Interviewer: The binder covers a mostly helical surface of a cyanobacterial glutamyl-tRNA reductase dimerisation domain-containing protein, where a hydrophobic strip runs between charged residues and meets the C-terminal tail.

The target is: MDDLKAVVAQNQESRRRIAQEAEGLLEEESEAFDVWLRSLETVTTISCLRDKIETIREQELEKALSRLGSEFAEKHQEVIEALTRGIVNKILHDPMVQLRAQQDVEARRRCMQTLQMLFNLDVEELFS

The starting 63-residue minibinder is: MSYEEARRRVRELAEREVEDPYITEAFLDSFDEVYRRLGPARLERIAEGFALAIRALGAPRRR

Folding the sequences together gives this model.
């Protein structure tokens, strides 16, 4: 069923077109689609956060390697990269565990909105 | 298919596409919540929807 993929990858207008195509057949599916779409807020927020952090990690790694010179960087890149990944993973471990432990839908939504505000996340950009 | 089989397939796809265990678990948490709310009659549609979302999220990360 490829029409739902197109709607997820597109904007609200595309979702309306798919709903019209599937009118009586998918009136239940339109409600189910909304439930599913809203459930993706956690995934998109976490993904956007980790992408932003990954960009920072890559940029700082590149700056460090550039300052070391190509010969030294090539020799030590793997160890330095592992250091940067280890730091990121250790910082994010507890927050990610706590976010998954949140079972109350409304509390989880508030956490996601707070993360979006605190880290300046643009979650609409991932699926837009 | 069963709930366990569908969930396993969603997990395997997420592990392959996004290569981040926290994102994989977030997809599974959302899968479980949607399954709970929509019921077993929609299991196959739920699994298809999550497969589409996983692939869509994975595509930007290839860069």
């Amino acid at each position: 069923m490829d029409d739902l993929k197109a709607v997820v990858a597109q904007n609200q207008e595309s979702r309306r077109r798919i709903a019209q195509e599937a009118e009586g057949l998918l009136e239940e599916e339109s409600e189910a689609f909304d439930v599913w779409l809203r459930s993706l807020e956690t995934v998109t927020t976490i993904s956007c956060l980790r992408d932003k952090i990954e960009t920072i990690r890559e940029q700082e790694l590149e700056k460090a390697l550039s300052r070391l010179g190509s010969e030294f960087a090539e020799k030590h890149q793997e160890v330095i990269e592992a250091l940067t990944r280890g730091i990121v993973n250790k910082i994010l471990h507890d927050p990610m565990v706590q976010l998954r432990a949140q079972q109350d839908v409304e509390a989880r939504r508030r956490c996601m909105q707070t993360l979006q505000m605190l880290f300046n996340l643009d979650v609409e950009e991932l699926f837009s | 298919m069963s709930y366990e089989e569908a969930r396993r397939r969603v997990r395997e796809l997420a592990e392959r596409e996004v290569e981040d265990p926290y994102i994989t678990e977030a997809f599974l948490d959302s899968f479980d919540e949607v399954y709970r709310r929509l019921g077993p009659a929609r299991l196959e549609r739920i699994a298809e929807g999550f497969a589409l979302a996983i692939r869509a999220l994975g595509a930007p990360r290839r860069r």

Designer: Every structure and binding effect here is computed, not measured. The binder meets that surface with helices 2 and 3. Each mutant is built on the best design so far, the incumbent, and compared with it.

Interviewer: What about I23→Q with E33→Y?

Designer: In helix 2, I23 rests against target S47, and E33 forms a salt bridge with target R108. The calculation disfavors the mutant. It yields no reliable pose, so lost packing and lost charge pairing are only possible explanations.

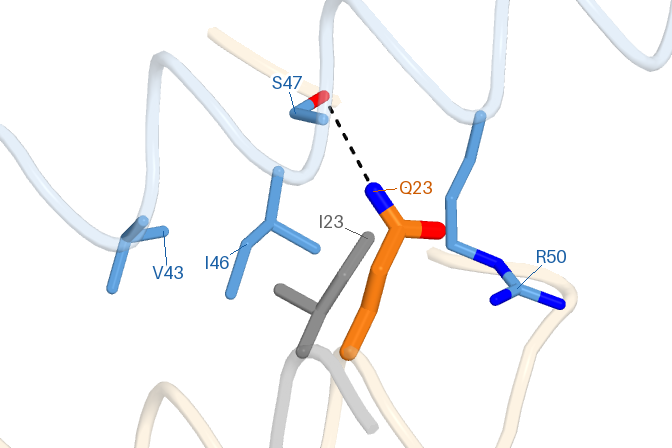
I23→Q near target V43, I46, S47 and R50, with the old side chain gray, the new orange and target residues blue. The close-ups each come from a single predicted structure, whose polar contacts are dashed; a bond that most other predictions lack is treated as absent in the text.

Interviewer: And G49→L with P60→R, in helix 3?

Designer: G49 grazes target W36, while P60 has no lasting contact. This mutant scores above the start and becomes the incumbent. L49 packs against target W36, R60 brushes target L126, and binder R61 gains a hydrogen bond to target S47. Covering the tryptophan may help, as may replacing two poor helix formers.

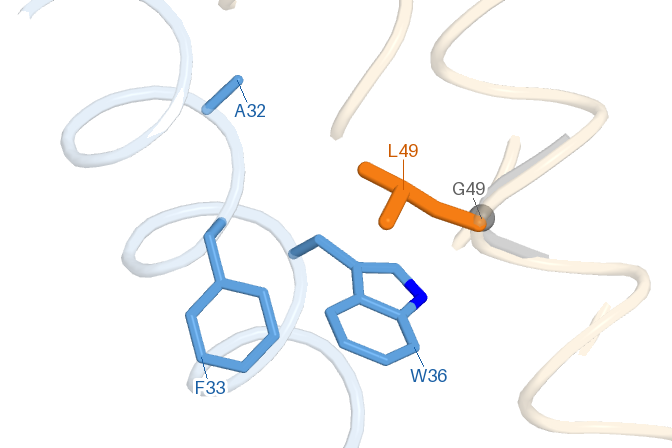
G49→L near target A32, F33 and W36.

Interviewer: What does F50→Q do?

Designer: F50, in helix 3, lies against target W36 and L40. The swap is expected to enhance affinity and is kept. Q50 hydrogen-bonds to W36, and binder V34 now packs there too. The indole ring has a polar NH, so a polar partner may suit it better than another ring.

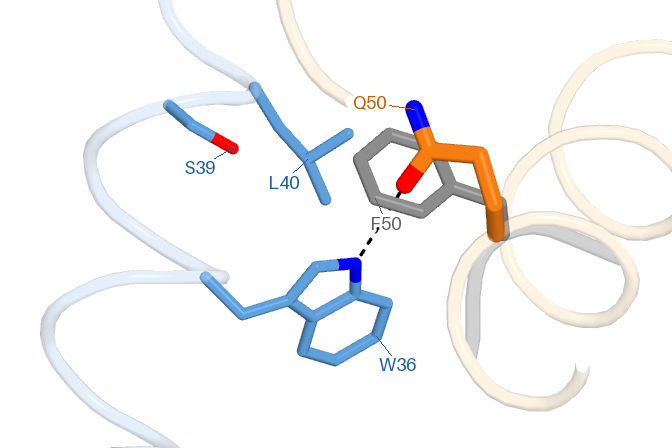
F50→Q near target W36, S39 and L40.

Interviewer: How about R42→Q with R61→V?

Designer: Loop residue R42 pairs with target E29, while R61 in helix 3 engages target S47 and D51. The mutant is inferior by the score. Neither replacement holds a contact, suggesting that at least one arginine is useful against these acidic patches.

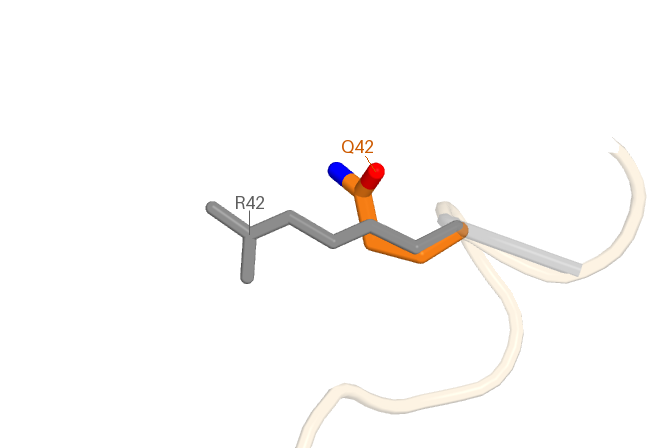
R42→Q, with the old binder laid onto the new pose and no target residue close enough to draw.

Interviewer: And L52→I?

Designer: L52, in helix 3, leans on target F127. The mutant scores about level with the incumbent, which stays. Isoleucine keeps that contact, apparently as an equivalent hydrophobe, and a new salt bridge from binder R63 to target E124 brings no evident gain.

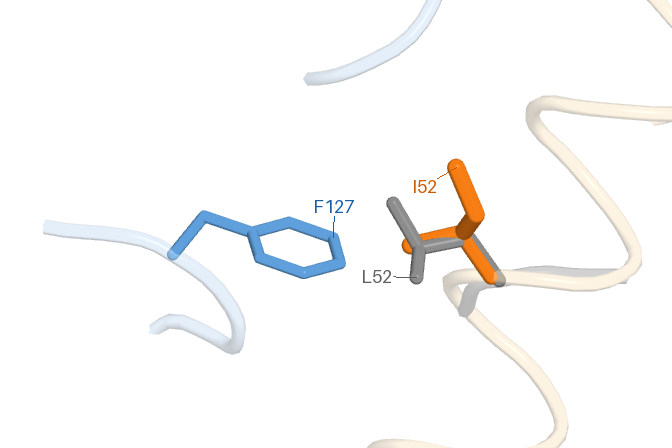
L52→I beside target F127.

Interviewer: What happens with S30→K?

Designer: S30, in helix 2, touches and hydrogen-bonds to target S39. The mutant is far less likely to bind, by the model. Lysine contacts target S39 and T42 but loses the hydrogen bond and brings positive charge near target R108. Binder A26 also leaves target V43. Crowding and repulsion are both plausible.

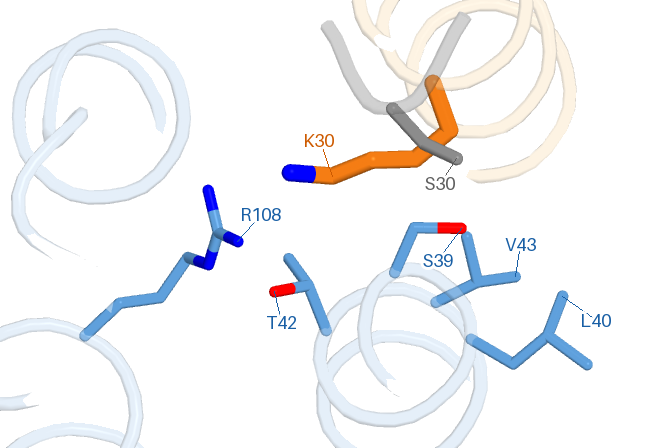
S30→K among target S39, T42, V43 and R108.

Interviewer: R37→L together with R42→N?

Designer: R37 in helix 2 rests on target V35, and R42 pairs with target E29. The calculation has no real preference, so the incumbent stands. Leucine preserves the V35 contact, while asparagine loses the salt bridge. That bridge looks dispensable, which hints that binder R61 matters more in the earlier arginine pair.

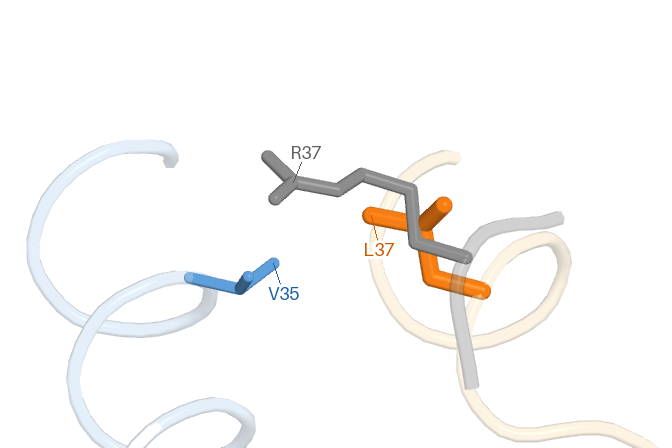
R37→L beside target V35.

Interviewer: What of A56→S with L57→R?

Designer: In helix 3, A56 touches target F127, and L57 touches target S47 and L126. This mutant scores far below the incumbent. R57 reaches target D51, but S56 has no stable partner, and binder R60 and R61 lose hydrogen bonds. The new salt bridge probably cannot replace nonpolar packing against the tail.

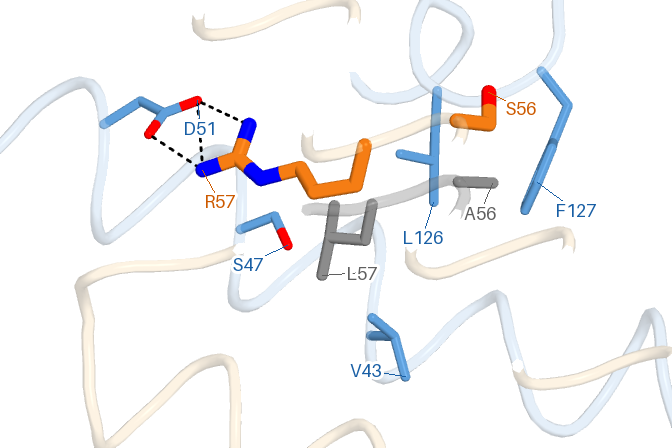
L57→R and A56→S near target S47, D51, L126 and F127.

Interviewer: And F27→L with A53→V?

Designer: F27 in helix 2 covers target L40 and V43, while A53 in helix 3 meets target L40 and F127. The pair is expected to reduce affinity. L27 keeps only V43, and V53 touches target W36, L40 and L126. Binder A56 and L57 each lose packing, so the bulkier valine may displace helix 3, though the missing ring could also matter.

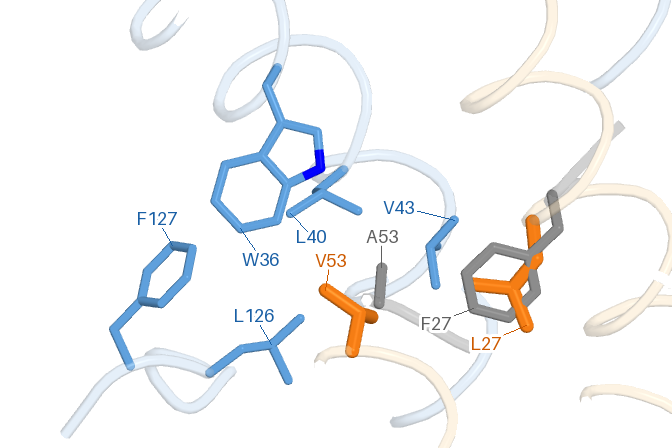
A53→V and F27→L near target W36, L40, V43, L126 and F127.

Interviewer: What about R37→A with L52→I?

Designer: R37 lies on target V35, and L52 on target F127. The mutant is favored by the calculation and becomes the incumbent. A37 only skims V35, I52 keeps F127, and binder Y22 trades its hydrogen bond to target H93 for contacts with target N89 and L92. Since L52→I alone is neutral, the alanine seems to make the difference, at least alongside I52. Its own contacts don't explain why.

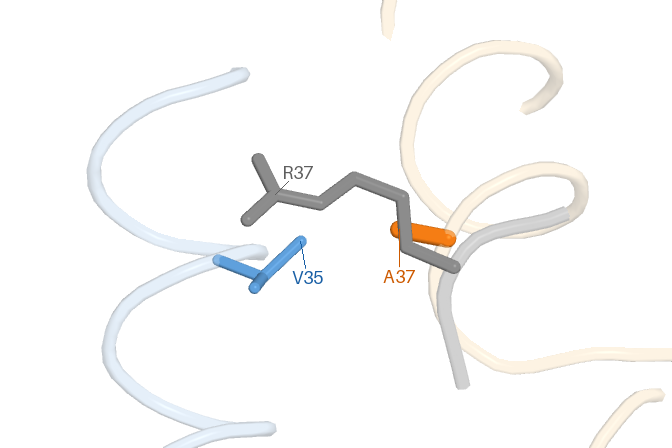
R37→A beside target V35.

Interviewer: How does D20→L with R45→V fare?

Designer: Loop residue D20 forms a salt bridge with target R50, as R45 in helix 3 does with target E29. The calculation strongly disfavors the mutant. No dependable pose emerges, perhaps because nonpolar side chains cannot answer those target charges.

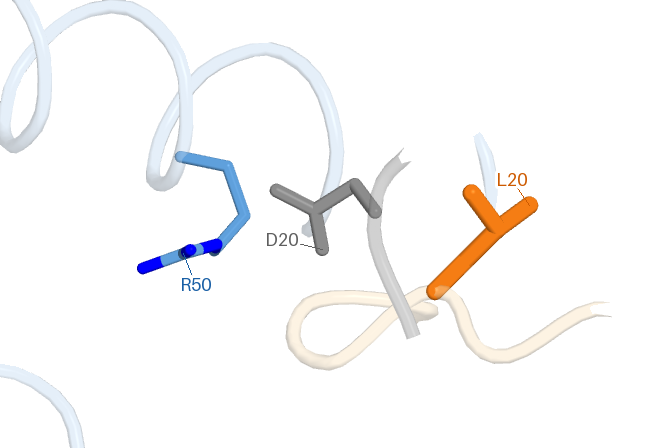
D20→L near target R50, with the mutant laid onto the earlier design's pose.

Interviewer: And I23→L with F27→N?

Designer: I23 sits against target S47 and R50, and F27 against target V43. The mutant is far inferior by the score. Its placement is uncertain. Asparagine may suit the hydrophobic strip poorly, but its effect cannot be separated from leucine's different shape.

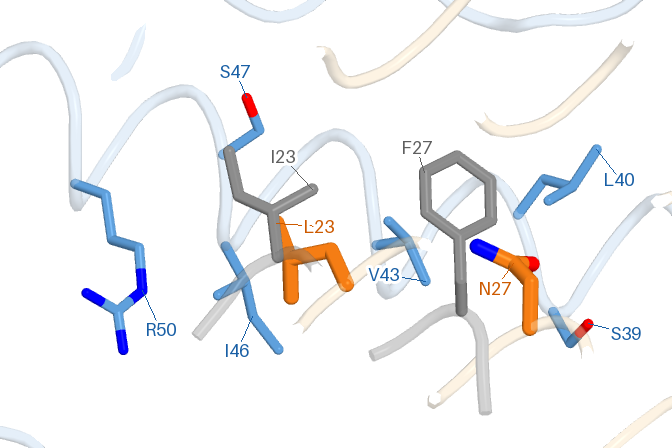
I23→L and F27→N near target L40, V43, S47 and R50.

Interviewer: D20→P together with R60→K?

Designer: D20 pairs with target R50, and R60 holds target E124 through packing, a salt bridge and a backbone hydrogen bond. By the model, binding is much less likely. There is no trustworthy pose to inspect. Proline removes a charge and constrains the loop, while lysine may not reproduce arginine's hydrogen bonding.

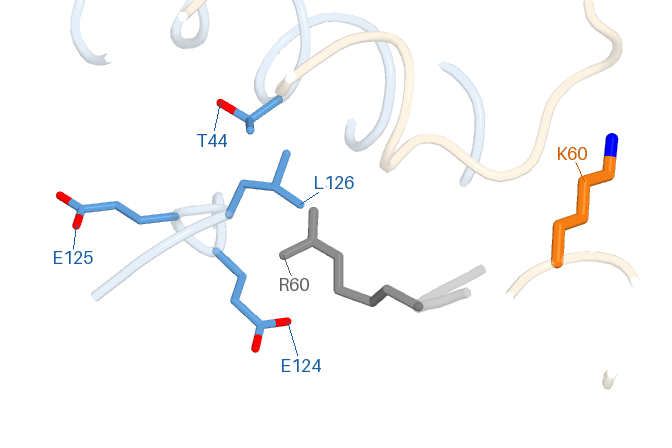
R60→K near target T44, E124, E125 and L126, with the mutant laid onto the earlier design's pose.

Interviewer: What comes of A26→Y with R60→N?

Designer: A26 in helix 2 nestles among target T42, V43 and I46, and R60 holds target E124. The swaps are expected to reduce affinity sharply. Tyrosine keeps alanine's partners and adds target R100 and M96, while N60 merely brushes target L126. Losing the hold on E124 may outweigh those additions, or the ring may fit awkwardly.

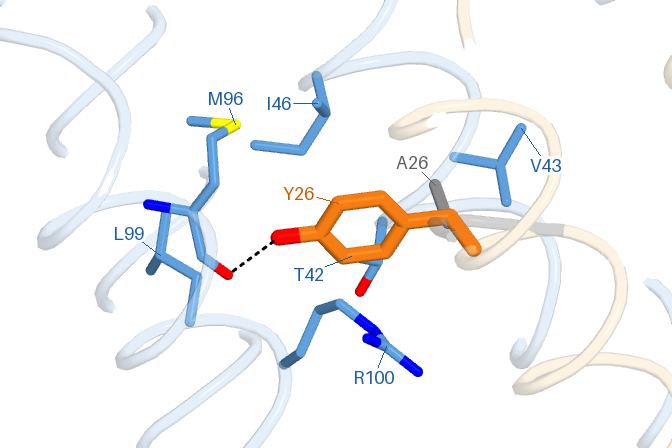
A26→Y among target T42, V43, I46, M96 and R100.

Interviewer: And D20→L with F27→M?

Designer: D20 pairs with target R50, and F27 contacts target V43. The mutant scores far below the incumbent. Methionine reaches both target L40 and V43, but L20 hardly meets R50, and binder Y22 loses target N89 and L92. The missing salt bridge is the likelier cause.

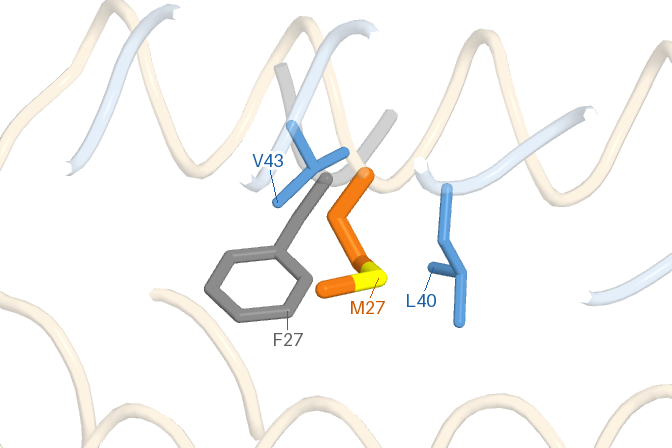
F27→M beside target L40 and V43.

Interviewer: What about D20→Q with E33→D?

Designer: D20 again starts on target R50, while E33 touches target S39 and V105 and pairs with target R108. This mutant is heavily disfavored by the calculation. The pose shifts, Q20 finds no steady partner, and the shorter D33 keeps its salt bridge but loses the packing. Every mutant lacking D20 fares much worse, which implicates that aspartate, although it is never swapped alone.

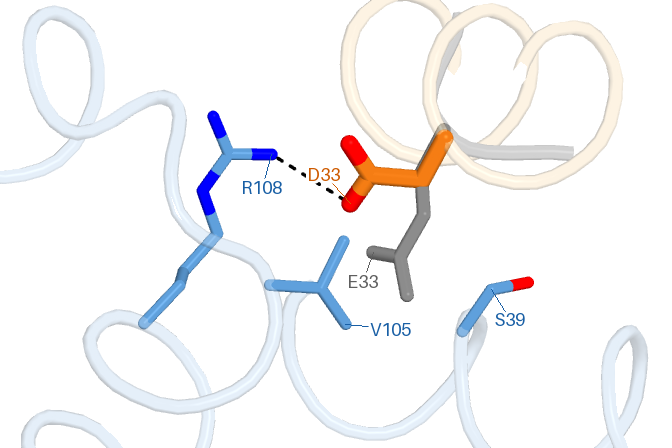
E33→D near target S39, V105 and R108.

Interviewer: Which design is best overall?

Designer: The one carrying R37→A, G49→L, F50→Q, L52→I and P60→R. It scores far above the start and has a confidently predicted interface.

Its sequence is: MSYEEARRRVRELAEREVEDPYITEAFLDSFDEVYRALGPARLERIAELQAIAIRALGARRRR

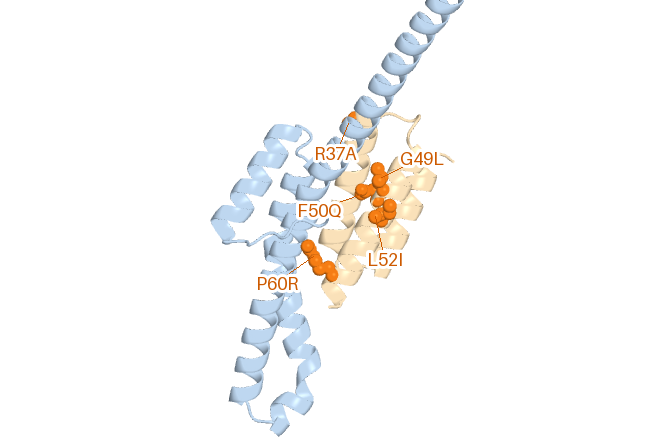
The final complex, with the target pale blue, the binder pale orange and side chains that differ from the start as orange spheres.

Interviewer: So what does this target want from a binder?

Designer: The predictions favor a close-fitting hydrophobic center bordered by complementary charges. In and just before helix 2, that means acidic D20 facing target R50, and E33 facing target R108. Binder E25 and D29 pair with target R100, though neither is tested. Between these charges, the binder offers nonpolar I23 and F27, small A26, and a small hydrogen-bonding S30 for target S39.

In helix 3, they favor hydrophobic L49 and polar Q50 against target W36. Leucine or isoleucine at 52, small A53 and A56, and hydrophobic L57 cover the target's tail, while R60 and R61 meet target E124 and D51. Binder positions 37 and 42 seem not to need arginine.

The predictions argue against lysine at binder position 30. Less certainly, since those swaps come in pairs, they also discourage removing the acid at 20, enlarging 26 or 53, replacing the arginines at 60 and 61, and putting polar side chains at 23, 27, 56 or 57.